# Shaping an antibody interface against Mini-ribonuclease 3

The target is Mini-ribonuclease 3 from Bacillota: MHAKGKLDKRKVLLMDPIVLAFIGDAVYSLFVREKFALSSDFKSGKLSEMSASVVSAKAQARFVDEHPEIFTEEEGDVFRRARNAKKPSRAKHSTVSEYNKSTGFEAVLGYLYLTGDEERLDELLALADE

The starting antibody Fv, with heavy (HC) and light (LC) chains each numbered sequentially: VH: QVQLQESGPGLVKPSETLSLTCTVSGFSVSDHSLHWVRQAPGKGLEWLGVIYSSGNTYYNTPFTSRLTISVDTSKNQFSLKLSSVTAADTAVYYCARKASLGGLHWGQGTLVTVSS VL: EIVLTQSPDFQSVTPKEKVTITCRASQSVSFHLHWYQQKPDQSPKLLIKHALILESGIPSRFSGSGSGTDFTLTINSLEAEDAATYYCQQSDDRPLTFGQGTKLEIK

Here is the predicted structure of the unmutated complex.
């Protein structure tokens, strides 16, 4: 599945950054689930449990901390808007800081996905997996 | 084929700096997190630190003042320097790369003895 | 720092028996737990990654189970070549830590 007809960057930048993160969460989850599914014969329930441990807010926040300056100027703006956005719920298994950073990271992924920057999206996903 | 190979002097005098190089093939040192681990003779495994693809490092607490991990992208190598060594630093030293989905793929290891 | 405690420290086993080795973490590491085999004078070899996933090229008699704080490495029908020291290792938090090891010998 892929976005058909790239969305205008200006329109995507006007979207609620939490909605960008909502899209990015799905994008990252798909990437991770594919890797587990292709590397084992486990059933979907087990695959879901293992995938959740990799895509957790804690894991994403660590990746961001380990890679300072990984974002372009444009991506950094998206990250900061989503990280700083007021959120209606609290994470159960991470600190507020970790949850905010994960939201920022996922918003960047959502942004890249919706604007059709597949090469850059794949680059970030590969780095997060390594 | 992913390969890692440690090299460096097998004997280092007390108070001097232990310096090791890991030469890799099958991947670029700039694209992965890279680790050093050691094992004293007859003992368990001790993680020393990591260098991330960003160039950022994280060192295990006992080594923060003595350890430097660095990358040479042009030679596709990364290195370890451990200053002010003592006999307690005698060990087999391993370089390693993080495997996909976790865990480490290890080099062959090189014994470093710290002795007068 | 997350402490990993393996049990037993040492086990003498007969070929073709089922062997279990446990690893207990001082706090939850989720699925971020890996198993290694180290034969004498060799580097550690990755057996099981992410608690449950068999590494490519590792015999199917090896399997991993568990999550959170309690993990098990199982060897179904032990082979003579499986005589080695086995380590668990967590990657949930830095510093990365290893269990103290479990040495298996063939009787």
């Amino acid at each position: 599945m892929h976005a058909k007809g790239k969305l205008d960057k200006r329109k995507v930048l006007l979207m609620d950054p939490i909605v960008l993160a909502f899209i990015g969460d799905a994008v990252y989850s798909l990437f991770v689930r594919e890797k587990f599914a292709l590397s084992s014969d486990f059933k979907s329930g087990k695959l879901s449990e293992m995938s959740a441990s990799v895509v957790s807010a804690k894991a994403q926040a660590r990746f961001v901390d380990e890679h300072p300056e990984i974002f372009t100027e444009e991506e950094g703006d998206v990250f900061r808007r989503a990280r700083n956005a007021k959120k209606p719920s609290r994470a159960k298994h991470s600190t507020v800081s970790e949850y905010n950073k994960s939201t920022g990271f996922e918003a960047v992924l959502g942004y890249l996905y919706l604007t059709g920057d597949e090469e850059r999206l794949d680059e970030l996903l590969a780095l997060a997996d390594e | 084929q992913v390969q890692l190979q440690e090299s460096g002097p097998g004997l280092v005098k007390p108070s001097e700096t232990l310096s090791l190089t890991c030469t890799v093939s099958g991947f670029s040192v700039s694209d992965h997190s890279l680790h050093w681990v050691r094992q004293a003779p007859g003992k368990g495994l001790e993680w020393l630190g990591v260098i991330y693809s960003s160039g950022n490092t994280y060192y295990n607490t006992p080594f923060t003042s003595r350890l430097t991990i660095s990358v040479d992208t042009s030679k596709n190598q990364f290195s370890l320097k451990l200053s002010s060594v003592t006999a307690a630093d005698t060990a087999v030293y391993y370089c390693a790369r993080k495997a996909s989905l976790g865990g480490l793929h290890w080099g062959q290891g090189t014994l470093v003895t710290v002795s007068s | 720092e997350i402490v990993l405690t393996q049990s037993p420290d040492f086990q003498s086993v007969t070929p073709k028996e089922k062997v279990t080795i446990t690893c207990r973490a001082s706090q939850s590491v989720s699925f971020h737990l890996h198993w290694y085999q180290q034969k004498p004078d060799q580097s550690p070899k990755l057996l099981i990654k992410h608690a449950l996933i068999l590494e490519s090229g590792i015999p199917s008699r090896f399997s991993g189970s568990g999550s959170g704080t309690d993990f098990t490495l199982t060897i179904n029908s032990l082979e003579a070549e499986d005589a080695a020291t086995y380590y668990c290792q967590q990657s949930d938090d830095r510093p990365l830590t290893f269990g103290q090891g479990t040495k298996l010998e063939i009787k």

All structures and binding effects described here are computed predictions, not measurements.

## HC loops and the target's C-terminal end

The first mutant changes HC serine 53 to valine, and predicted binding is stronger. Serine hydrogen-bonds to target His67, whereas valine rests against target Leu127. Pairing two nonpolar side chains appears to be worth more here than the hydrogen bond. This mutant becomes the parent, the best design so far and the basis for further mutations.

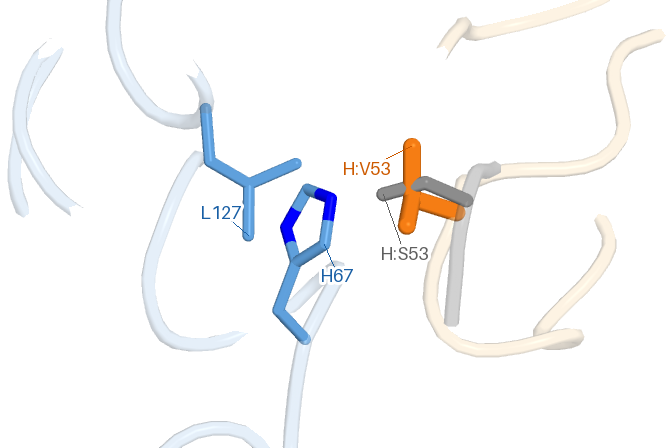
HC serine 53 to valine near target His67 and Leu127, with the old side chain gray, the new one orange and target residues blue. These views use one predicted model apiece and draw its polar contacts as dashes; the description keeps to bonds found in a majority of the models.

Combining HC lysine 98 to leucine, HC leucine 101 to phenylalanine and LC histidine 32 to phenylalanine is predicted to be damaging. HC Phe101 adds target Ser39 to its contacts with Lys35 and Phe36. However, the other two replacements cannot supply their predecessors' hydrogen bonds to the target backbone, from HC 98 to Glu130 and from LC 32 to Ser53. The parent stays.

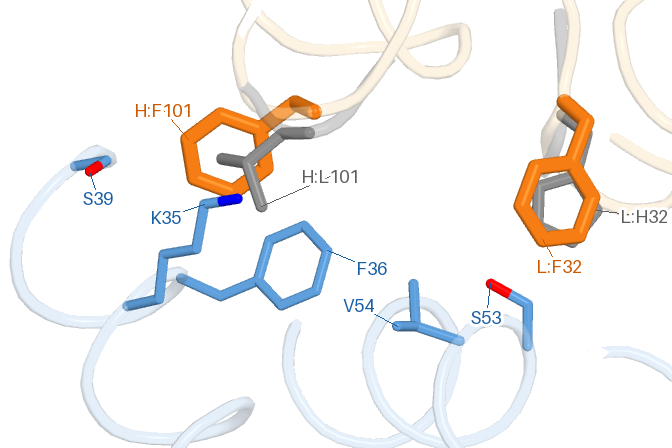
HC leucine 101 and LC histidine 32, each to phenylalanine, with target Lys35, Phe36, Ser39 and Ser53.

With only HC lysine 98 to leucine and HC leucine 101 to phenylalanine, the mutant is still inferior by the score and is dropped. HC Phe101 again reaches target Ser39, while target Glu130 loses both the lysine's hydrogen bond and its packing against HC His32. The setback therefore does not require the LC mutation.

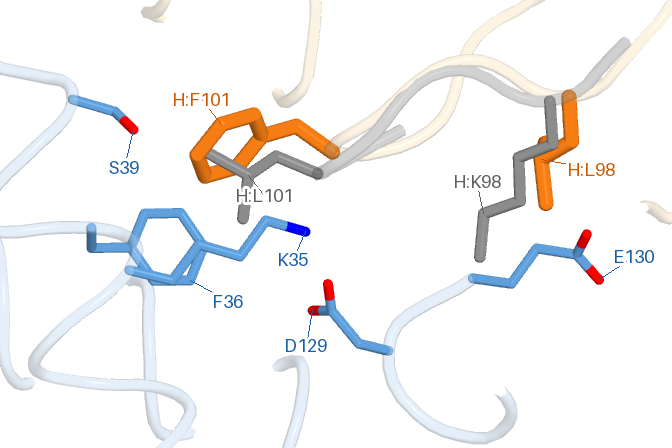
HC leucine 101 to phenylalanine and lysine 98 to leucine, with target Phe36, Ser39 and Glu130.

Pairing HC serine 54 to lysine with HC lysine 98 to leucine gives stronger predicted binding. HC Lys54 trades serine's contacts with target Glu66 and His67 for Glu69 and Ile70, and HC Asn56 takes over the hydrogen bond to the Glu66 backbone. HC Leu98 still lies against target Glu130. Lysine's long carbon stem and positive tip plausibly suit an isoleucine among acidic neighbors. Both mutations carry forward.

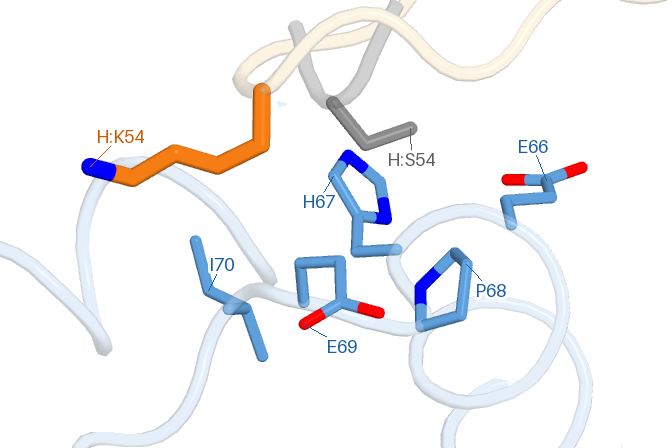
HC serine 54 to lysine beside the target stretch from Glu66 to Ile70.

## The first loop of each chain

On its own, LC histidine 32 to phenylalanine leaves predicted binding about the same. The ring gives up a hydrogen bond to the target Ser53 backbone but now touches Val54 as well, while LC His50 loses its bond to the target Met50 backbone. Added packing may roughly offset the polar losses. The parent is unchanged.

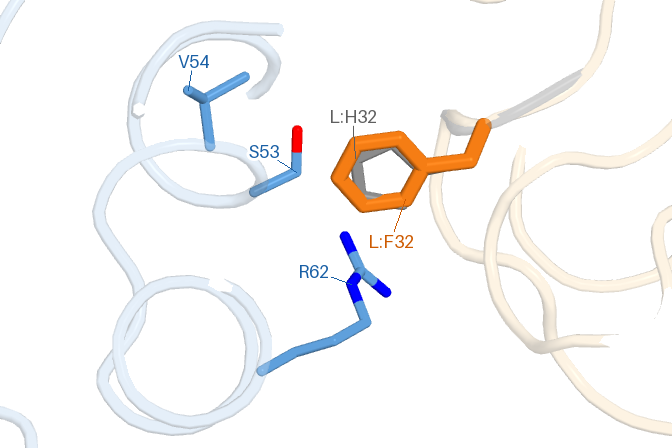
LC histidine 32 to phenylalanine, with target Ser53, Val54 and Arg62.

A mutant carrying HC histidine 32 to arginine and LC phenylalanine 31 to methionine is predicted to bind far worse. In the parent, the histidine hydrogen-bonds to target Glu130 and the phenylalanine covers target Glu49 and Met50. The mutant cannot be placed reliably on the target, so its contacts offer no explanation, and neither mutation is kept.

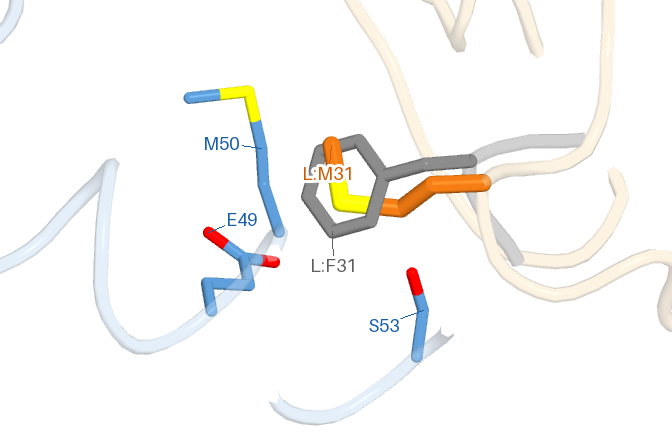
LC phenylalanine 31 to methionine, with target Glu49, Met50 and Ser53.

Together, HC aspartate 31 to lysine, LC histidine 32 to phenylalanine and LC leucine 96 to phenylalanine are predicted to be advantageous, and all enter the parent. LC Phe32 again meets target Ser53 and Val54, a change that was neutral alone. HC 31 only grazes target Leu127 and Glu130 before and after, and LC 96 loses a faint contact with target Arg62, so direct contacts explain little. Elsewhere, HC Ser100 and Leu101 gain hydrogen bonds to target Asp129. Reversing a negative charge near this acidic end of the target may also help.

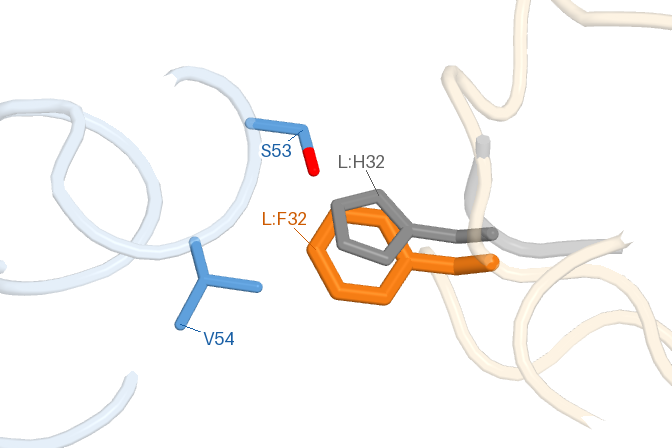
LC histidine 32 to phenylalanine beside target Ser53 and Val54.

## The second and third HC loops

Mutating HC leucine 101 to phenylalanine and HC glycine 103 to phenylalanine yields a design that is superior by the score and becomes the parent. HC 101 leaves target Phe36 for Val54, Asp129 and Glu130. Its backbone hydrogen bond shifts from Asp129 to Glu130, and the HC Ser100 backbone now pairs with Asp129. In the earlier, unfavorable mutants, HC Phe101 stayed by target Phe36, so its value seems to depend on placement. HC Phe103 makes no lasting target contact, though it might reshape the loop.

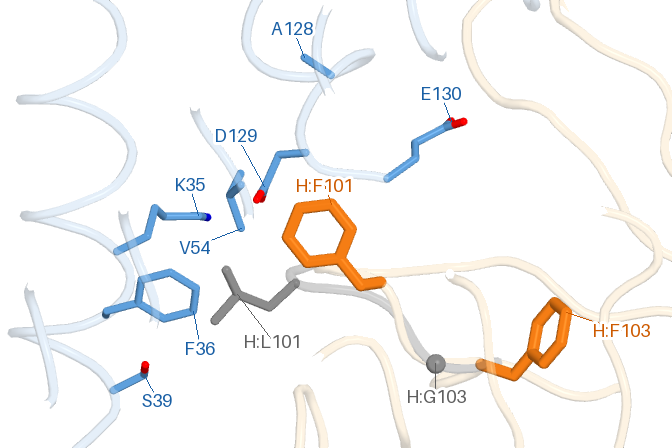
HC leucine 101 and glycine 103, each to phenylalanine, with target Phe36, Val54, Asp129 and Glu130.

HC phenylalanine 101 to tyrosine is predicted to be tolerated, with no clear gain. Tyrosine keeps the contact with target Val54 and the backbone bond to Glu130, and adds a touch on Phe36 and a hydrogen bond to Asp129. That bond may merely repay the cost of taking a hydroxyl out of water. Phenylalanine stays.

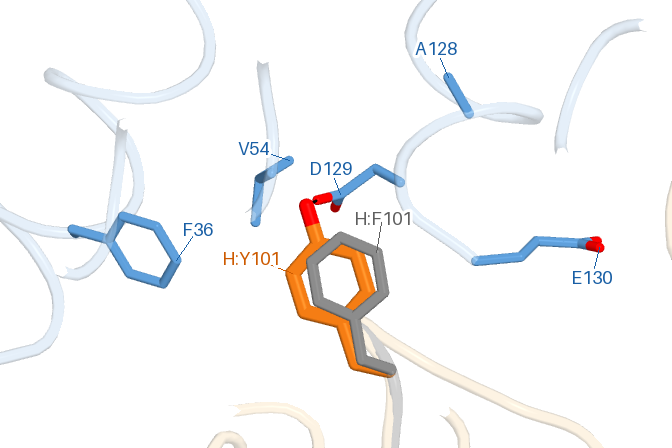
HC phenylalanine 101 to tyrosine among target Phe36, Val54, Asp129 and Glu130.

Predicted binding is far weaker with HC valine 53 to glycine plus HC serine 100 to proline. Glycine has no side chain to reach target Leu127. Proline still touches target Asp129 but, lacking both a hydroxyl and a backbone NH, makes neither of serine's hydrogen bonds. The neighboring backbone bond from HC Phe101 to target Glu130 also disappears. The pair is discarded.

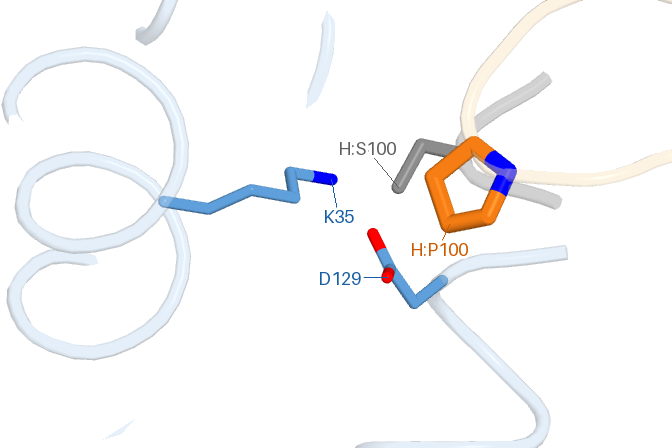
HC serine 100 to proline, with target Lys35 and Asp129.

When HC valine 53 to glycine comes instead with HC leucine 98 to lysine, the mutant is predicted to bind worse than the parent and is set aside. Lysine lies against target Glu130 as leucine does, but glycine again abandons Leu127, and HC Lys54 slips off target Ile70. New salt bridges elsewhere, including HC Lys31 to target Glu123, apparently fail to compensate.

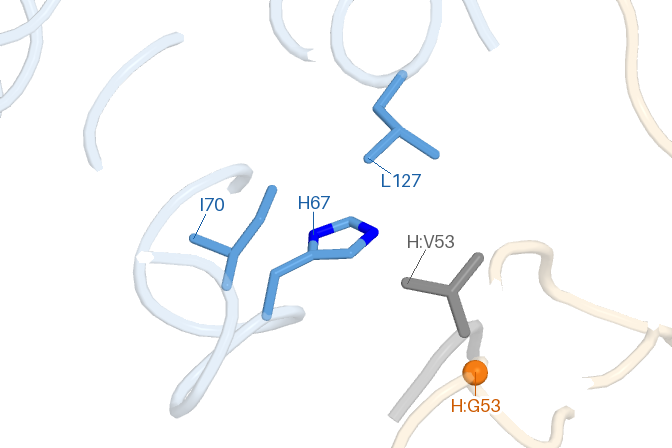
HC valine 53 to glycine, with target His67, Ile70 and Leu127.

HC leucine 98 to lysine alone is about level with the parent by the score, so leucine remains. Either side chain rests on target Glu130. This points to HC Gly53 as the liability in the previous mutant. It also suggests that HC Lys54 drove the earlier gain it shared with Leu98, although the background has since changed.

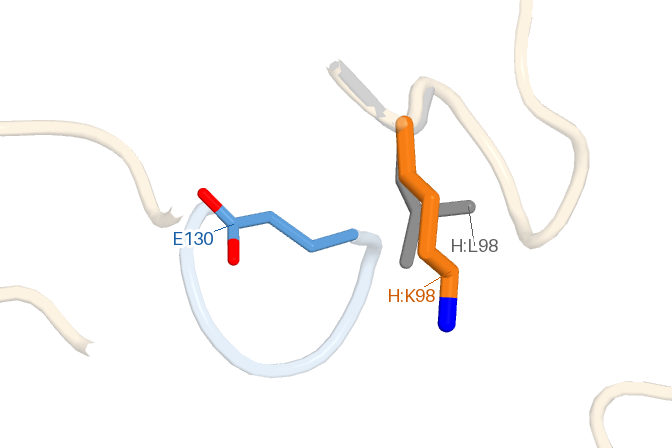
HC leucine 98 to lysine next to target Glu130.

Reverting both HC lysine 31 to aspartate and HC lysine 54 to serine is predicted to be severely damaging. In the parent, HC Lys54 leans on target Ile70 and HC Lys31 only brushes Leu127 and Glu130; the mutant gives no trustworthy complex to compare. Losing positive charge opposite an acidic surface is a plausible cause. Both lysines stay.

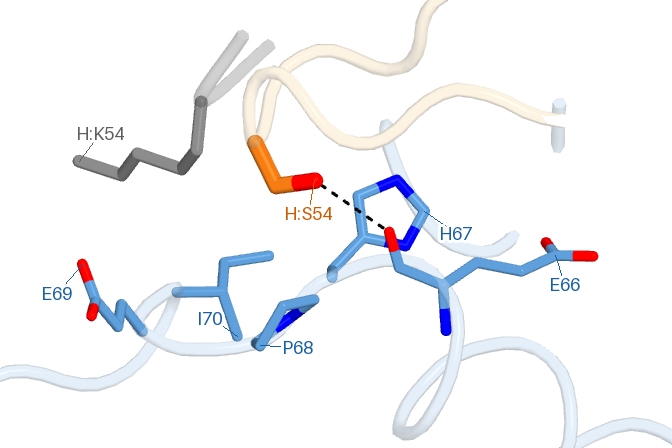
HC lysine 54 to serine beside target residues Glu66 through Ile70.

HC lysine 54 to glycine with HC phenylalanine 101 to leucine is inferior by the score and is not adopted. Glycine loses target Ile70, while leucine leaves Val54, Asp129 and Glu130 and returns to Phe36. The backbone pairing of HC 100 and 101 with the target is lost too, suggesting that the aromatic ring helps hold it in place.

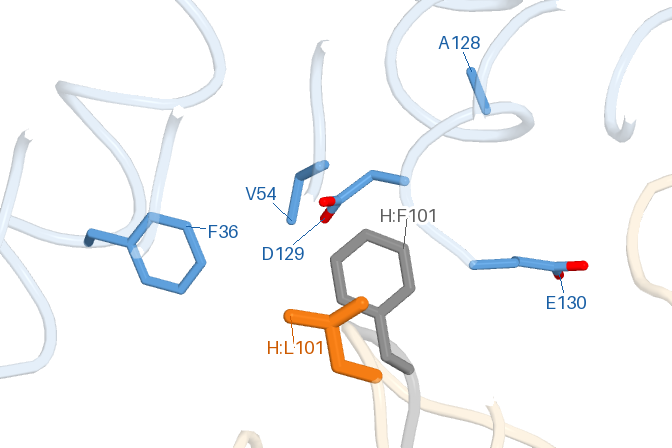
HC phenylalanine 101 to leucine, with target Phe36, Val54, Asp129 and Glu130.

Changing HC serine 100 to asparagine makes little difference to predicted binding. Asparagine reproduces serine's backbone and side-chain hydrogen bonds with target Asp129, so either small polar residue seems able to do this job. The parent keeps serine.

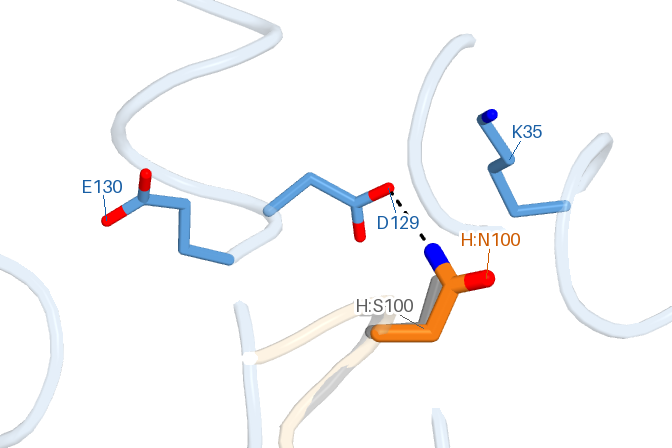
HC serine 100 to asparagine, with target Lys35, Asp129 and Glu130.

## LC loops along the target's helices

The mutant with LC phenylalanine 31 to threonine, LC leucine 52 to isoleucine and LC isoleucine 53 to tyrosine is predicted to bind much worse and is rejected. LC Ile52 preserves the contacts with target Phe42, Lys46 and Met50. LC Thr31 and Tyr53 form hydrogen bonds to target Ser53 and Ser39 respectively, but both lose Met50, and LC His50 loses its bond to target Ser53. Uncovering the nonpolar methionine may cost more than the new bonds return.

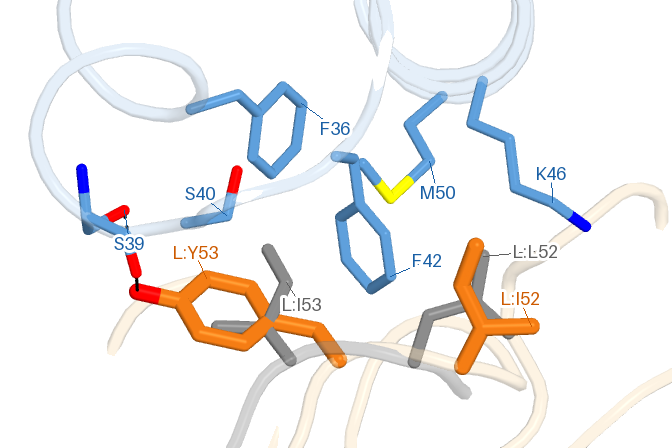
LC isoleucine 53 to tyrosine and leucine 52 to isoleucine, with target Phe36, Ser39, Phe42 and Met50.

LC phenylalanine 32 to histidine plus LC aspartate 93 to serine is predicted to be roughly neutral, and the parent stands. Histidine regains its hydrogen bond to the target Ser53 backbone while keeping contact with Val54. Serine forfeits the salt bridge to target Arg62, which is either dispensable or offset by gains such as HC Tyr52's restored hydrogen bond to target Glu66.

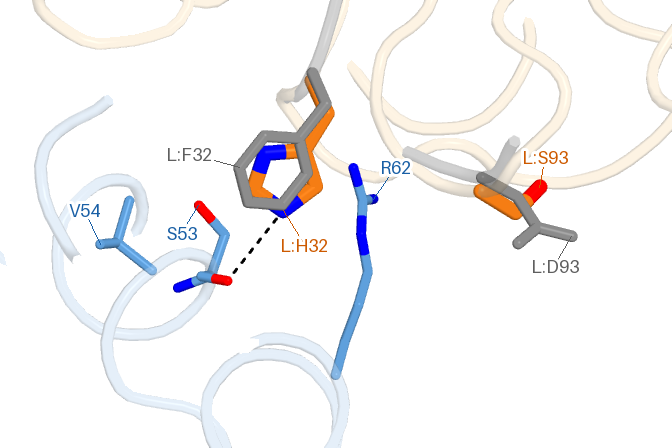
LC phenylalanine 32 to histidine and aspartate 93 to serine, with target Ser53, Val54 and Arg62.

## The whole interface

The best design carries HC Lys31, Val53, Lys54, Leu98, Phe101 and Phe103, plus LC Phe32 and Phe96. Its interface is modeled with confidence, and predicted binding is far stronger than at the start.

Its sequence is: VH: QVQLQESGPGLVKPSETLSLTCTVSGFSVSKHSLHWVRQAPGKGLEWLGVIYVKGNTYYNTPFTSRLTISVDTSKNQFSLKLSSVTAADTAVYYCARLASFGFLHWGQGTLVTVSS VL: EIVLTQSPDFQSVTPKEKVTITCRASQSVSFFLHWYQQKPDQSPKLLIKHALILESGIPSRFSGSGSGTDFTLTINSLEAEDAATYYCQQSDDRPFTFGQGTKLEIK

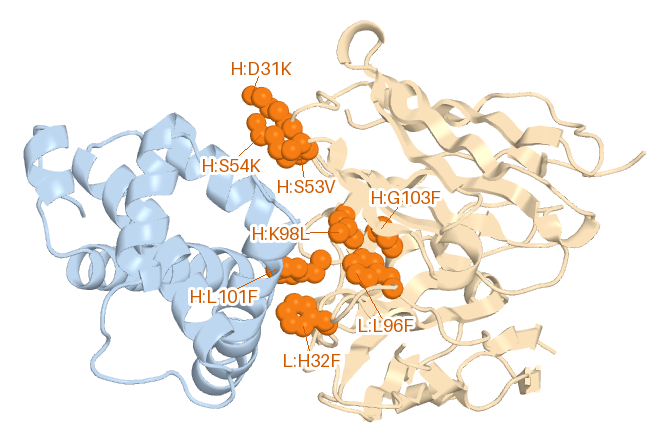
The final complex, with the target pale blue, the binder pale orange and side chains that differ from the start as orange spheres.

On the HC side, the predictions favor nonpolar packing and positive charge against an acidic surface. That means valine at HC 53 for target Leu127, and lysines at HC 54, by target Ile70, and possibly HC 31. They also favor serine or asparagine at HC 100 and, with HC Phe103 present, phenylalanine or tyrosine at HC 101, which reaches target Val54 as the loop's backbone pairs with Asp129 and Glu130.

On the LC side, they favor hydrophobic residues at 31, 52 and 53 around target Met50. There is latitude at LC 32 (histidine or phenylalanine) and HC 98 (leucine or lysine).

The predictions argue against glycine at HC 53. From combined mutations only, they also discourage proline at HC 100, removing the lysines at HC 31 and 54, replacing the rings of HC His32 and LC Phe31, and trading the cover over target Met50 for extra hydrogen bonds.